# Designing a helical minibinder for a Microbispora DUF3224 protein

The target is a DUF3224 domain-containing protein from Microbispora, possibly just one domain of it. The site is a stretch of β-strands and their adjoining loops, approached by an 83-residue binder of three helices. All structures and binding effects here are computed; nothing has been measured.

Target sequence: MKPFSIKAGSRFYNAPKMLNPEQTNPLPSGMILRNSIVSFRRTVPSFRTREIQRNSRRGRFPMGKTATGTMKWEPWQPQPYAVQDSGPVLSRGTVVNHYTGDLVATGALECLVLTEADGTSPFQGLERVTGSLDGRQGSFVFRLDGVVRPGTAEATLTVVPGSGTGDLKGLRGEARYTSGNVGPDGHAEFTFEYELD

Starting binder: SDDDEREAELGRLYGEAAQEYLRAQAKWNETDDEEGDKKYLKKVEKVLKKLAKILKKFPDAGMVKYLEEQLKEIAEAVKEVLA

Modelled complex:
């Protein structure tokens, strides 16, 4: 992104700061996520440690936990890249998210957004989340897949296996966000179904 | 329904304007001289005004207030570049 820099003779000379693209982008500040409940299917077969080691069955998980809360984002703007004269437009974003509720954490998100002519913007990203989940301190990484439309957004977030640290080692799960308010006071509600090994 | 068709049309108007804005921003980011800055800053301002008009047709669109604030900042920057 080009920093906001107006040539010699202005008060902005040699100031390598971005013209606030977050303030000039028509997309809403932050990723707009709609709250929804993501149900993890639990397979509760008889758990026998010896047979599991010999006959790995990836779809079997213990009863999980549900965390709920709210996420707010700091203002941000997509940064266009590899732009063509026509067709959908690629952008990348750097977003800081703030989680409250059962997850009290800060998220550092890097995402890619595709702005389409019909007003739909699919996006994907990776978010390092650092803080406390139901009182357990650590960090982990969400992989995000979602879509933003004018006024609404939704996403599915999956814990990257093996990304947990501290008291969150072995964290697995899936969250879902939705938002029906994309304005400056908007927020997303989330539901996070998870397990710890 | 007629409401569904109206929402789809507004979605297209918004999407096309958003693409136009991002293209203008990309050109401005690539520009490295005063003449280019003036050209693309004016284009960015024009597209933001278009987007603000489109979004006023949506009730309860918090985006309109946000975009109006952005337009004020852009207009001031354009005045400084063009002075």
């Amino acid at each position: 992104m080009k920093p906001f820099s107006i040539k010699a003779g202005s008060r902005f000379y040699n100031a390598p700061k971005m013209l606030n693209p977050e303030q000039t982008n028509p997309l809403p500040s932050g990723m707009i996520l709609r709250n929804s409940i993501v149900s993890f299917r639990r397979t509760v077969p008889s758990f026998r440690t010896r047979e599991i080691q010999r006959n790995s069955r990836r779809g079997r998980f213990p009863m999980g936990k549900t965390a709920t809360g709210t996420m707010k984002w700091e203002p941000w703007q997509p940064q266009p890249y590899a732009v063509q004269d026509s067709g959908p437009v690629l952008s990348r974003g750097t977003v800081v998210n703030h989680y409250t509720g059962d997850l009290v954490a800060t998220g550092a998100l890097e995402c890619l957004v595709l702005t389409e002519a019909d007003g739909t913007s699919p996006f994907q990203g990776l978010e390092r989340v650092t803080g406390s989940l139901d009182g357990r301190q650590g960090s982990f990484v969400f992989r995000l897949d979602g879509v933003v439309r004018p006024g609404t957004a939704e996403a599915t977030l999956t814990v990257v296996p093996g990304s947990g640290t501290g008291d969150l080692k072995g964290l697995r799960g899936e969250a879902r966000y939705t938002s029906g308010n994309v304005g400056p006071d908007g927020h997303a509600e989330f539901t996070f179904e998870y397990e710890l090994d | 329904s007629d409401d569904d068709e109206r929402e789809a049309e507004l979605g297209r108007l918004y999407g096309e304007a958003a693409q136009e804005y991002l293209r203008a921003q990309a050109k401005w980011n690539e520009t490295d001289d005063e003449e280019g800055d003036k050209k693309y800053l004016k284009k960015v301002e024009k597209v933001l005004k278009k987007l603000a008009k489109i979004l006023k047709k949506f009730p309860d669109a918090g985006m309109v207030k946000y975009l109006e604030e952005q337009l004020k900042e852009i207009a001031e920057a354009v005045k400084e570049v063009l002075a």

Initially, binder helix 1 lies across target P80, V83–G87, V89, T115–G119 and P150, while helix 3 reaches V182. Each candidate is made from, and compared with, the best design so far, the incumbent. Substitutions are always in the binder.

## Candidate 1

G11→R, R12→H and R23→H all fall in helix 1. G11 makes a backbone hydrogen bond with target G119, R12 grazes A117 and D118, and R23 hydrogen-bonds to the target backbone from Q84 to G87.

The set is predicted to destabilize the complex severely, and no reliable binding arrangement emerges. Histidine probably cannot replace arginine's reach and multiple hydrogen-bond donors, and bulk at position 11 may crowd a close approach, but the effects cannot be separated.

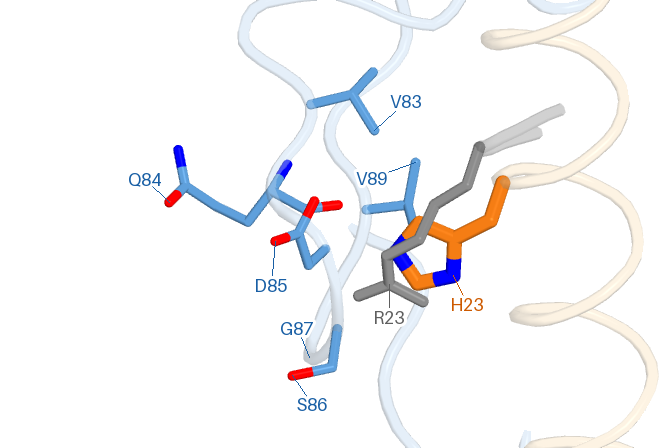
R23→H beside target Q84–G87 and V89, with the old side chain gray, the new one orange and target residues blue. Here and below, any dashes link polar atoms that lie close in one sampled model; some don't hold up in repeat predictions, and the text doesn't count them.

## Candidate 2

D32→N removes a charge from the loop after helix 1, where the aspartate has no lasting target contact.

The calculation is indifferent. The binder moves somewhat, but the asparagine finds no regular partner either, and the starting design remains the incumbent.

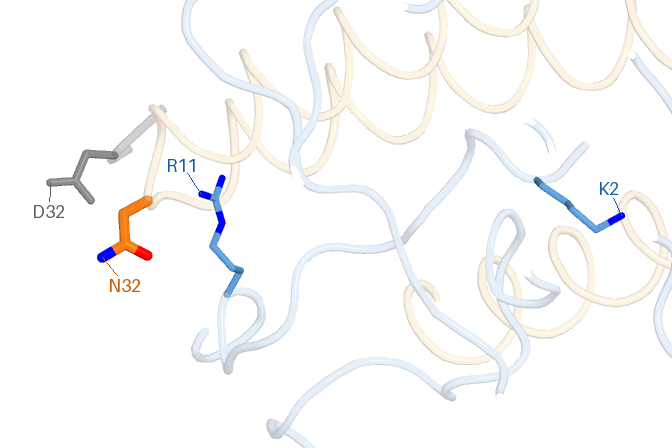
D32→N with target K2 and R11.

## Candidate 3

This candidate combines L22→S in helix 1, T31→D in the loop and M63→R in helix 3. L22 rests against target V89 and T115, M63 meets V182, and T31 is free.

The result is a predicted loss. Binder S22 keeps only V89, R63 moves to V148 and P150, and D31 gains a backbone-mediated hydrogen bond with target K2. Binder A26 also leaves P80. Thinner nonpolar packing along helix 1 is a plausible cause.

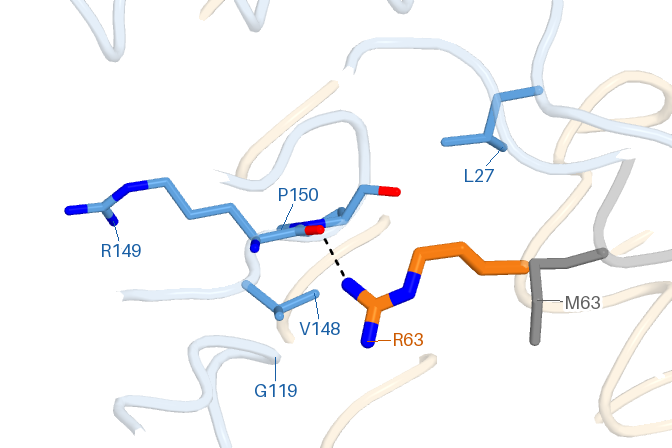
M63→R near target V148, R149 and P150, with the old binder superposed on the new pose.

## Candidate 4

Y21→S and R23→I alter helix 1, and D33→T the loop. Y21 leans on target N25, R23 holds the Q84–G87 loop, and D33 has no consistent partner.

The calculation strongly disfavors the combination and cannot place the binder with confidence. Isoleucine's side chain offers nothing to backbone carbonyls, which makes position 23 a suspect again, although losing the tyrosine could also matter.

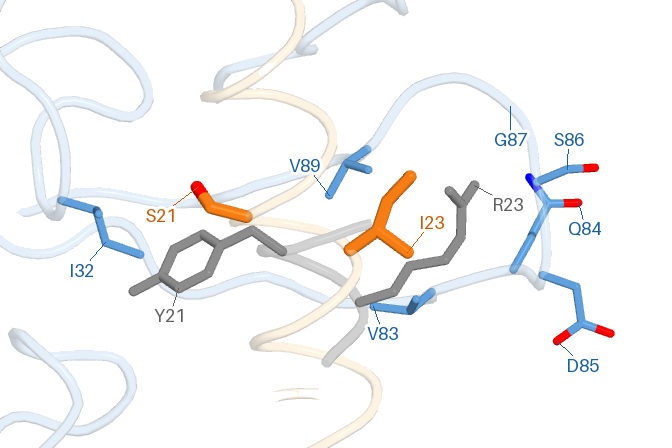
R23→I and Y21→S with target I32, V83–G87 and V89.

## Candidate 5

W28→K, L51→V and E80→M change one residue in each helix, none in sustained contact with the target.

Together they are predicted to be harmful. The replacements stay clear of the target too, while binder R12 picks up D118 and M63 picks up P150. These contacts do not explain the loss; removing tryptophan and shortening leucine might weaken the binder's own packing.

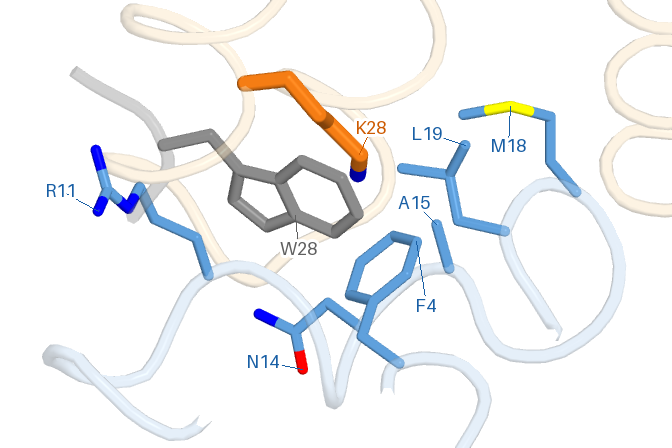
W28→K with target F4, R11, N14, A15, M18 and L19.

## Candidate 6

Q25→P and A26→L sit late in helix 1, with T31→I just beyond. Q25 and A26 both touch target P80, A26 also meets V83, and T31 is unengaged.

A large predicted loss follows, with no dependable model of the complex. Proline lacks the amide hydrogen a helix needs, and leucine may be too large for alanine's place; either could unseat this end of the helix.

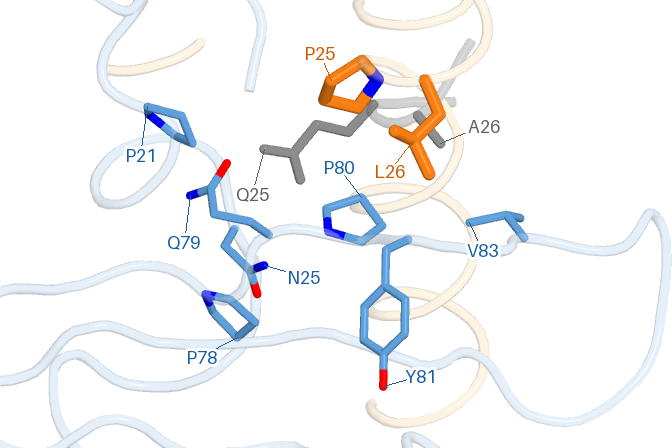
Q25→P and A26→L near target P78–Y81 and V83, with the variant superposed on the earlier design's pose.

## Candidate 7

E73→Q neutralizes a helix 3 residue that only brushes target Q23.

The substitution is predicted to be harmless, with no advantage. The glutamine makes no persistent contact, and binder R12 settles against D118. This peripheral charge seems to matter little.

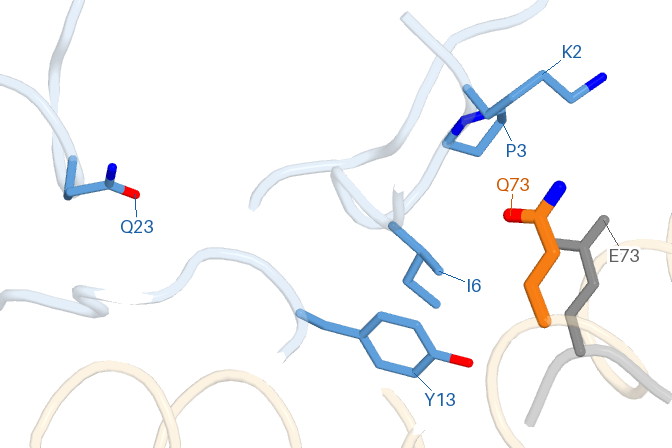
E73→Q with target K2, P3, I6, Y13 and Q23.

## Candidate 8

E73→Q returns alongside T31→S in the loop and A83→E at the C-terminus. Of the old residues, only E73 reaches the target, lightly, at Q23.

Predicted binding is essentially unchanged. Binder S31 forms a backbone-mediated hydrogen bond with target K17, Q73 skims T24, and E83 stays free. Such outlying contacts apparently add little, and the starting design stands.

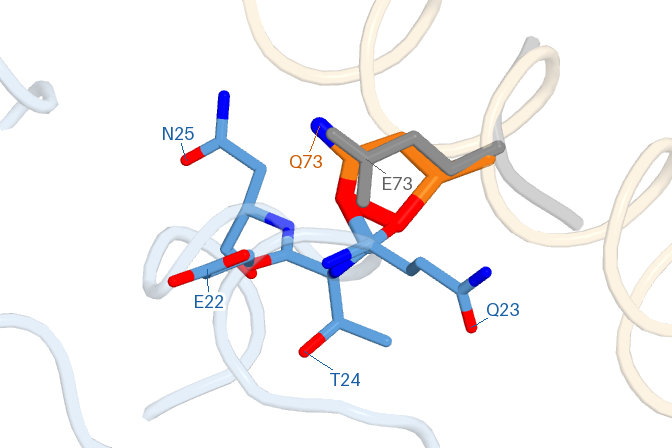
E73→Q near target E22–N25, with the old binder superposed on the new pose.

## Candidate 9

L22→A, on its own, trims the helix 1 side chain that covers target V89 and T115.

This is predicted to destabilize the complex greatly. The binder slides, leaving alanine against P80 and V89 but away from T115, and a new hydrogen bond from binder T31 to target R11 does not compensate. Serine lost T115 too, so leucine's nonpolar bulk seems necessary to span these strand residues.

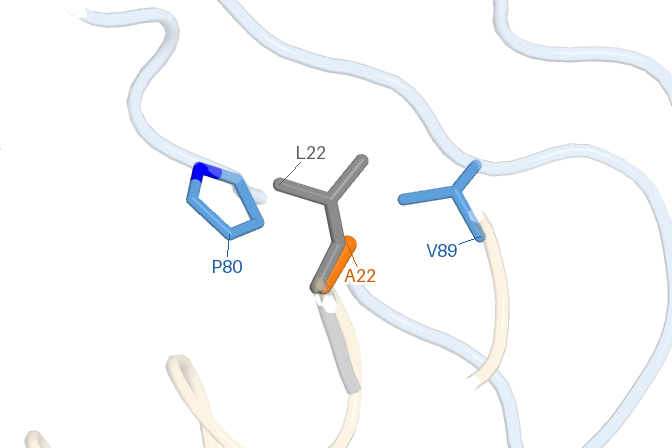
L22→A with target P80 and V89, the old binder superposed on the new pose.

## Candidate 10

D32→N is now joined by Y40→F in helix 2 and M63→A in helix 3. Only M63 has a regular target partner, V182.

The trio is predicted to stabilize the complex and becomes the incumbent. Binder A63 nestles against target P150 and makes a backbone-to-backbone hydrogen bond with it. N32 lightly meets target K7 and R11, while F40 stays off the interface. Elsewhere, binder L10 gains P150, E69 gains P184, and Q70 hydrogen-bonds to Q77. The smaller residue at 63 may let helix 3 approach more closely, though this candidate alone cannot assign credit.

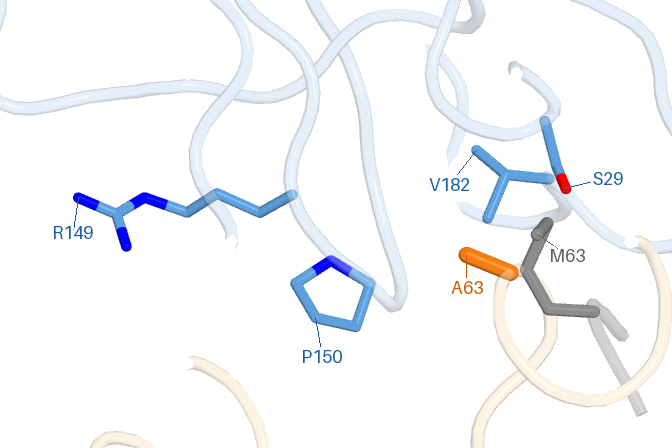
M63→A with target S29, R149, P150 and V182, the old binder superposed on the new pose.

## Candidate 11

R23→Y, A63→Q and E73→Q replace, respectively, the arginine holding target Q84–G87, the alanine against P150, and a glutamate now grazing M18.

The calculation disfavors them. Binder Y23 still lies along the loop but hydrogen-bonds only to S86 and G87. Q63 trades P150 for V182 and a bond to the G151 backbone, Q73 brushes L19, and Q70 loses Q77. Since E73→Q was neutral earlier, positions 23 and 63 are the likelier causes.

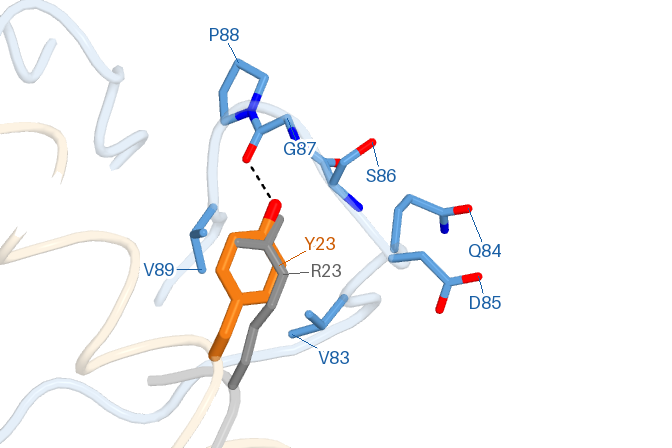
R23→Y with target V83–V89.

## Candidate 12

D37→A removes a helix 2 carboxylate that, in the incumbent, forms salt bridges with target K7 and R11.

The predicted loss is large. Alanine loses touch with the target, and the binder adopts a different pose altogether. The charge pairing with this basic loop therefore appears to help fix the binder's orientation.

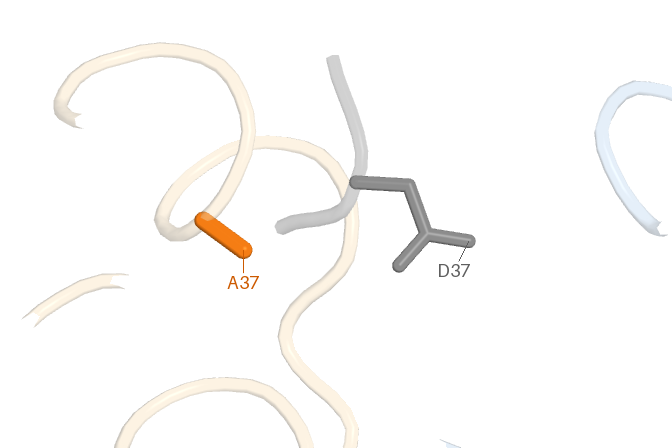
D37→A, with the old binder superposed on the new pose and no target residue near enough to draw.

## Candidate 13

E80→K reverses a charge near the end of helix 3, at a position without a steady target partner.

It is predicted to be helpful, and joins D32→N, Y40→F and M63→A in the new incumbent. The lysine makes no lasting contact itself, but the binder adjusts so that its V78 and V81 meet target F12. The benefit is probably indirect, perhaps an electrostatic change that favors this nonpolar packing.

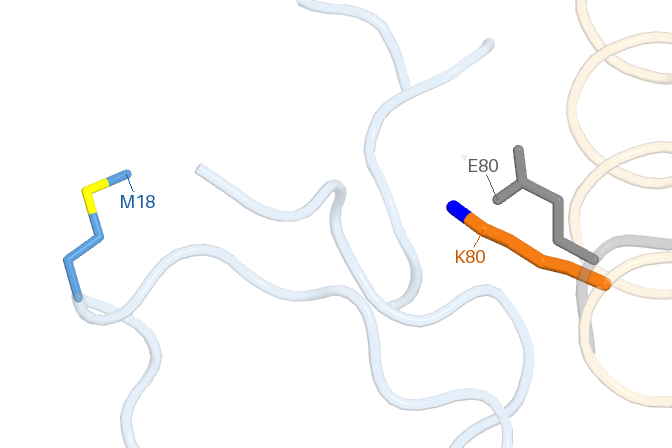
E80→K with target M18.

## Candidate 14

G11→S and Q19→L change helix 1, and K65→I helix 3. G11 bonds to the target G119 backbone; Q19 touches V89 and A117 and hydrogen-bonds to the T115 backbone; K65 lies against P184.

These are predicted to be very harmful. Binder S11 keeps its bond and adds D118 and P150. L19 spreads over P88, V89 and T115–A117 but cannot make glutamine's hydrogen bond. I65 scarcely reaches P184, and E69 leaves it. The added contacts apparently fail to offset the lost bond and the looser hold on P184.

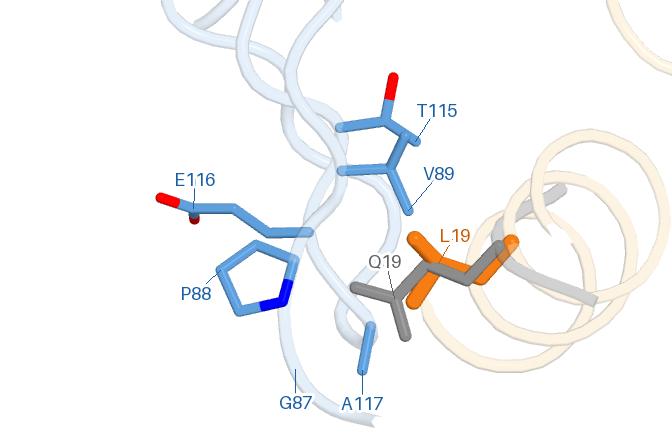
Q19→L with target G87–V89 and T115–A117.

## Candidate 15

Y14→F in helix 1 accompanies A63→S and K65→Q in helix 3. Y14 and A63 both contact target P150, and K65 contacts P184.

The candidate is heavily disfavored by the calculation. Binder F14 and S63 both retain P150, with serine hydrogen-bonding to its backbone and to N35. Q65 only skims P184, and binder V81 loses target R11. Weakened P184 contact echoes the previous candidate, but these modest changes do not fully explain so large a loss.

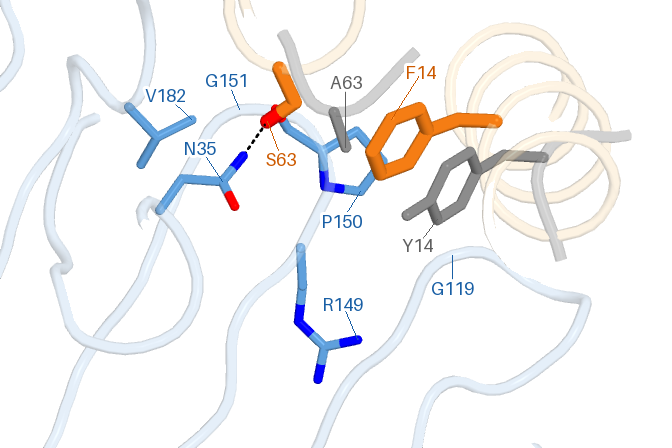
A63→S and Y14→F with target N35, G119, R149–G151 and V182.

## Candidate 16

A63→M alone restores the original side chain where alanine touches target P150 and bonds to its backbone.

The reversion is predicted to destabilize the complex. Methionine still touches P150, but the backbone bond disappears; binder Y14 loses P150 and K65 loses P184. New contacts from binder Y66 to M31 and Q70 to P28 do not make up for this. The isolated change supports alanine here, probably because it lets the backbones meet.

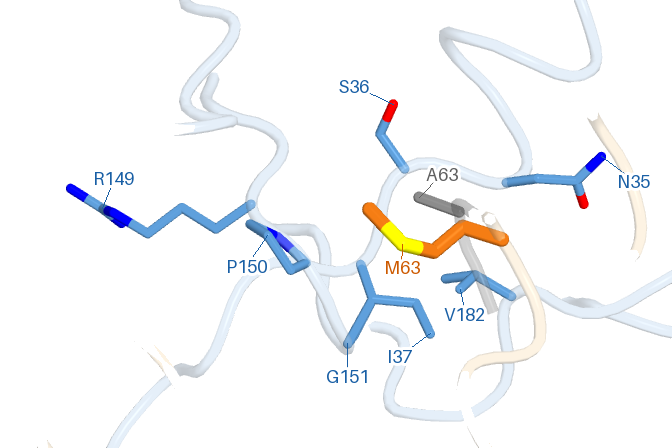
A63→M with target N35–I37, R149–G151 and V182.

## What the target wants from a binder

The best design is candidate 13, carrying D32→N, Y40→F, M63→A and E80→K. It has a confidently modelled interface and a large predicted gain over the start.

Final binder: SDDDEREAELGRLYGEAAQEYLRAQAKWNETNDEEGDKKFLKKVEKVLKKLAKILKKFPDAGAVKYLEEQLKEIAEAVKKVLA

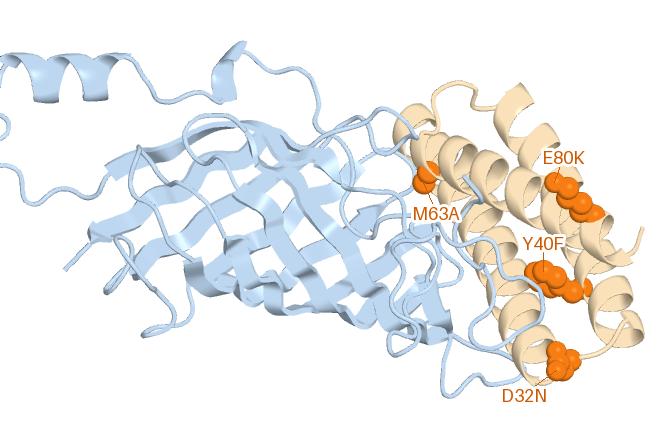
The final complex, with the target pale blue, the binder pale orange and side chains that differ from the start as orange spheres.

On helix 1, the predictions favor leucine's nonpolar bulk at 22, over target P78, V89 and T115. They also appear to favor side chains that bond to target backbone: R23 to Q84–G87, and Q19 to T115. Binder G11 beside G119, Y14 against P150, and Q25 and A26 against P80 seem worth keeping, although these positions, like 19 and 23, changed only in combinations.

On helix 2, the calculation favors an acidic residue at 37, facing the basic loop around target R11. On helix 3, it favors a small alanine at 63 against P150, lysine over glutamate at 80, and probably K65 against P184. Binder W28, V78 and V81 supply nonpolar cover for target F12.

The predictions argue against shrinking L22, removing the D37 carboxylate or enlarging A63 and, less directly, against putting proline in helix 1 or trading hydrogen bonds to the target backbone for extra nonpolar contact.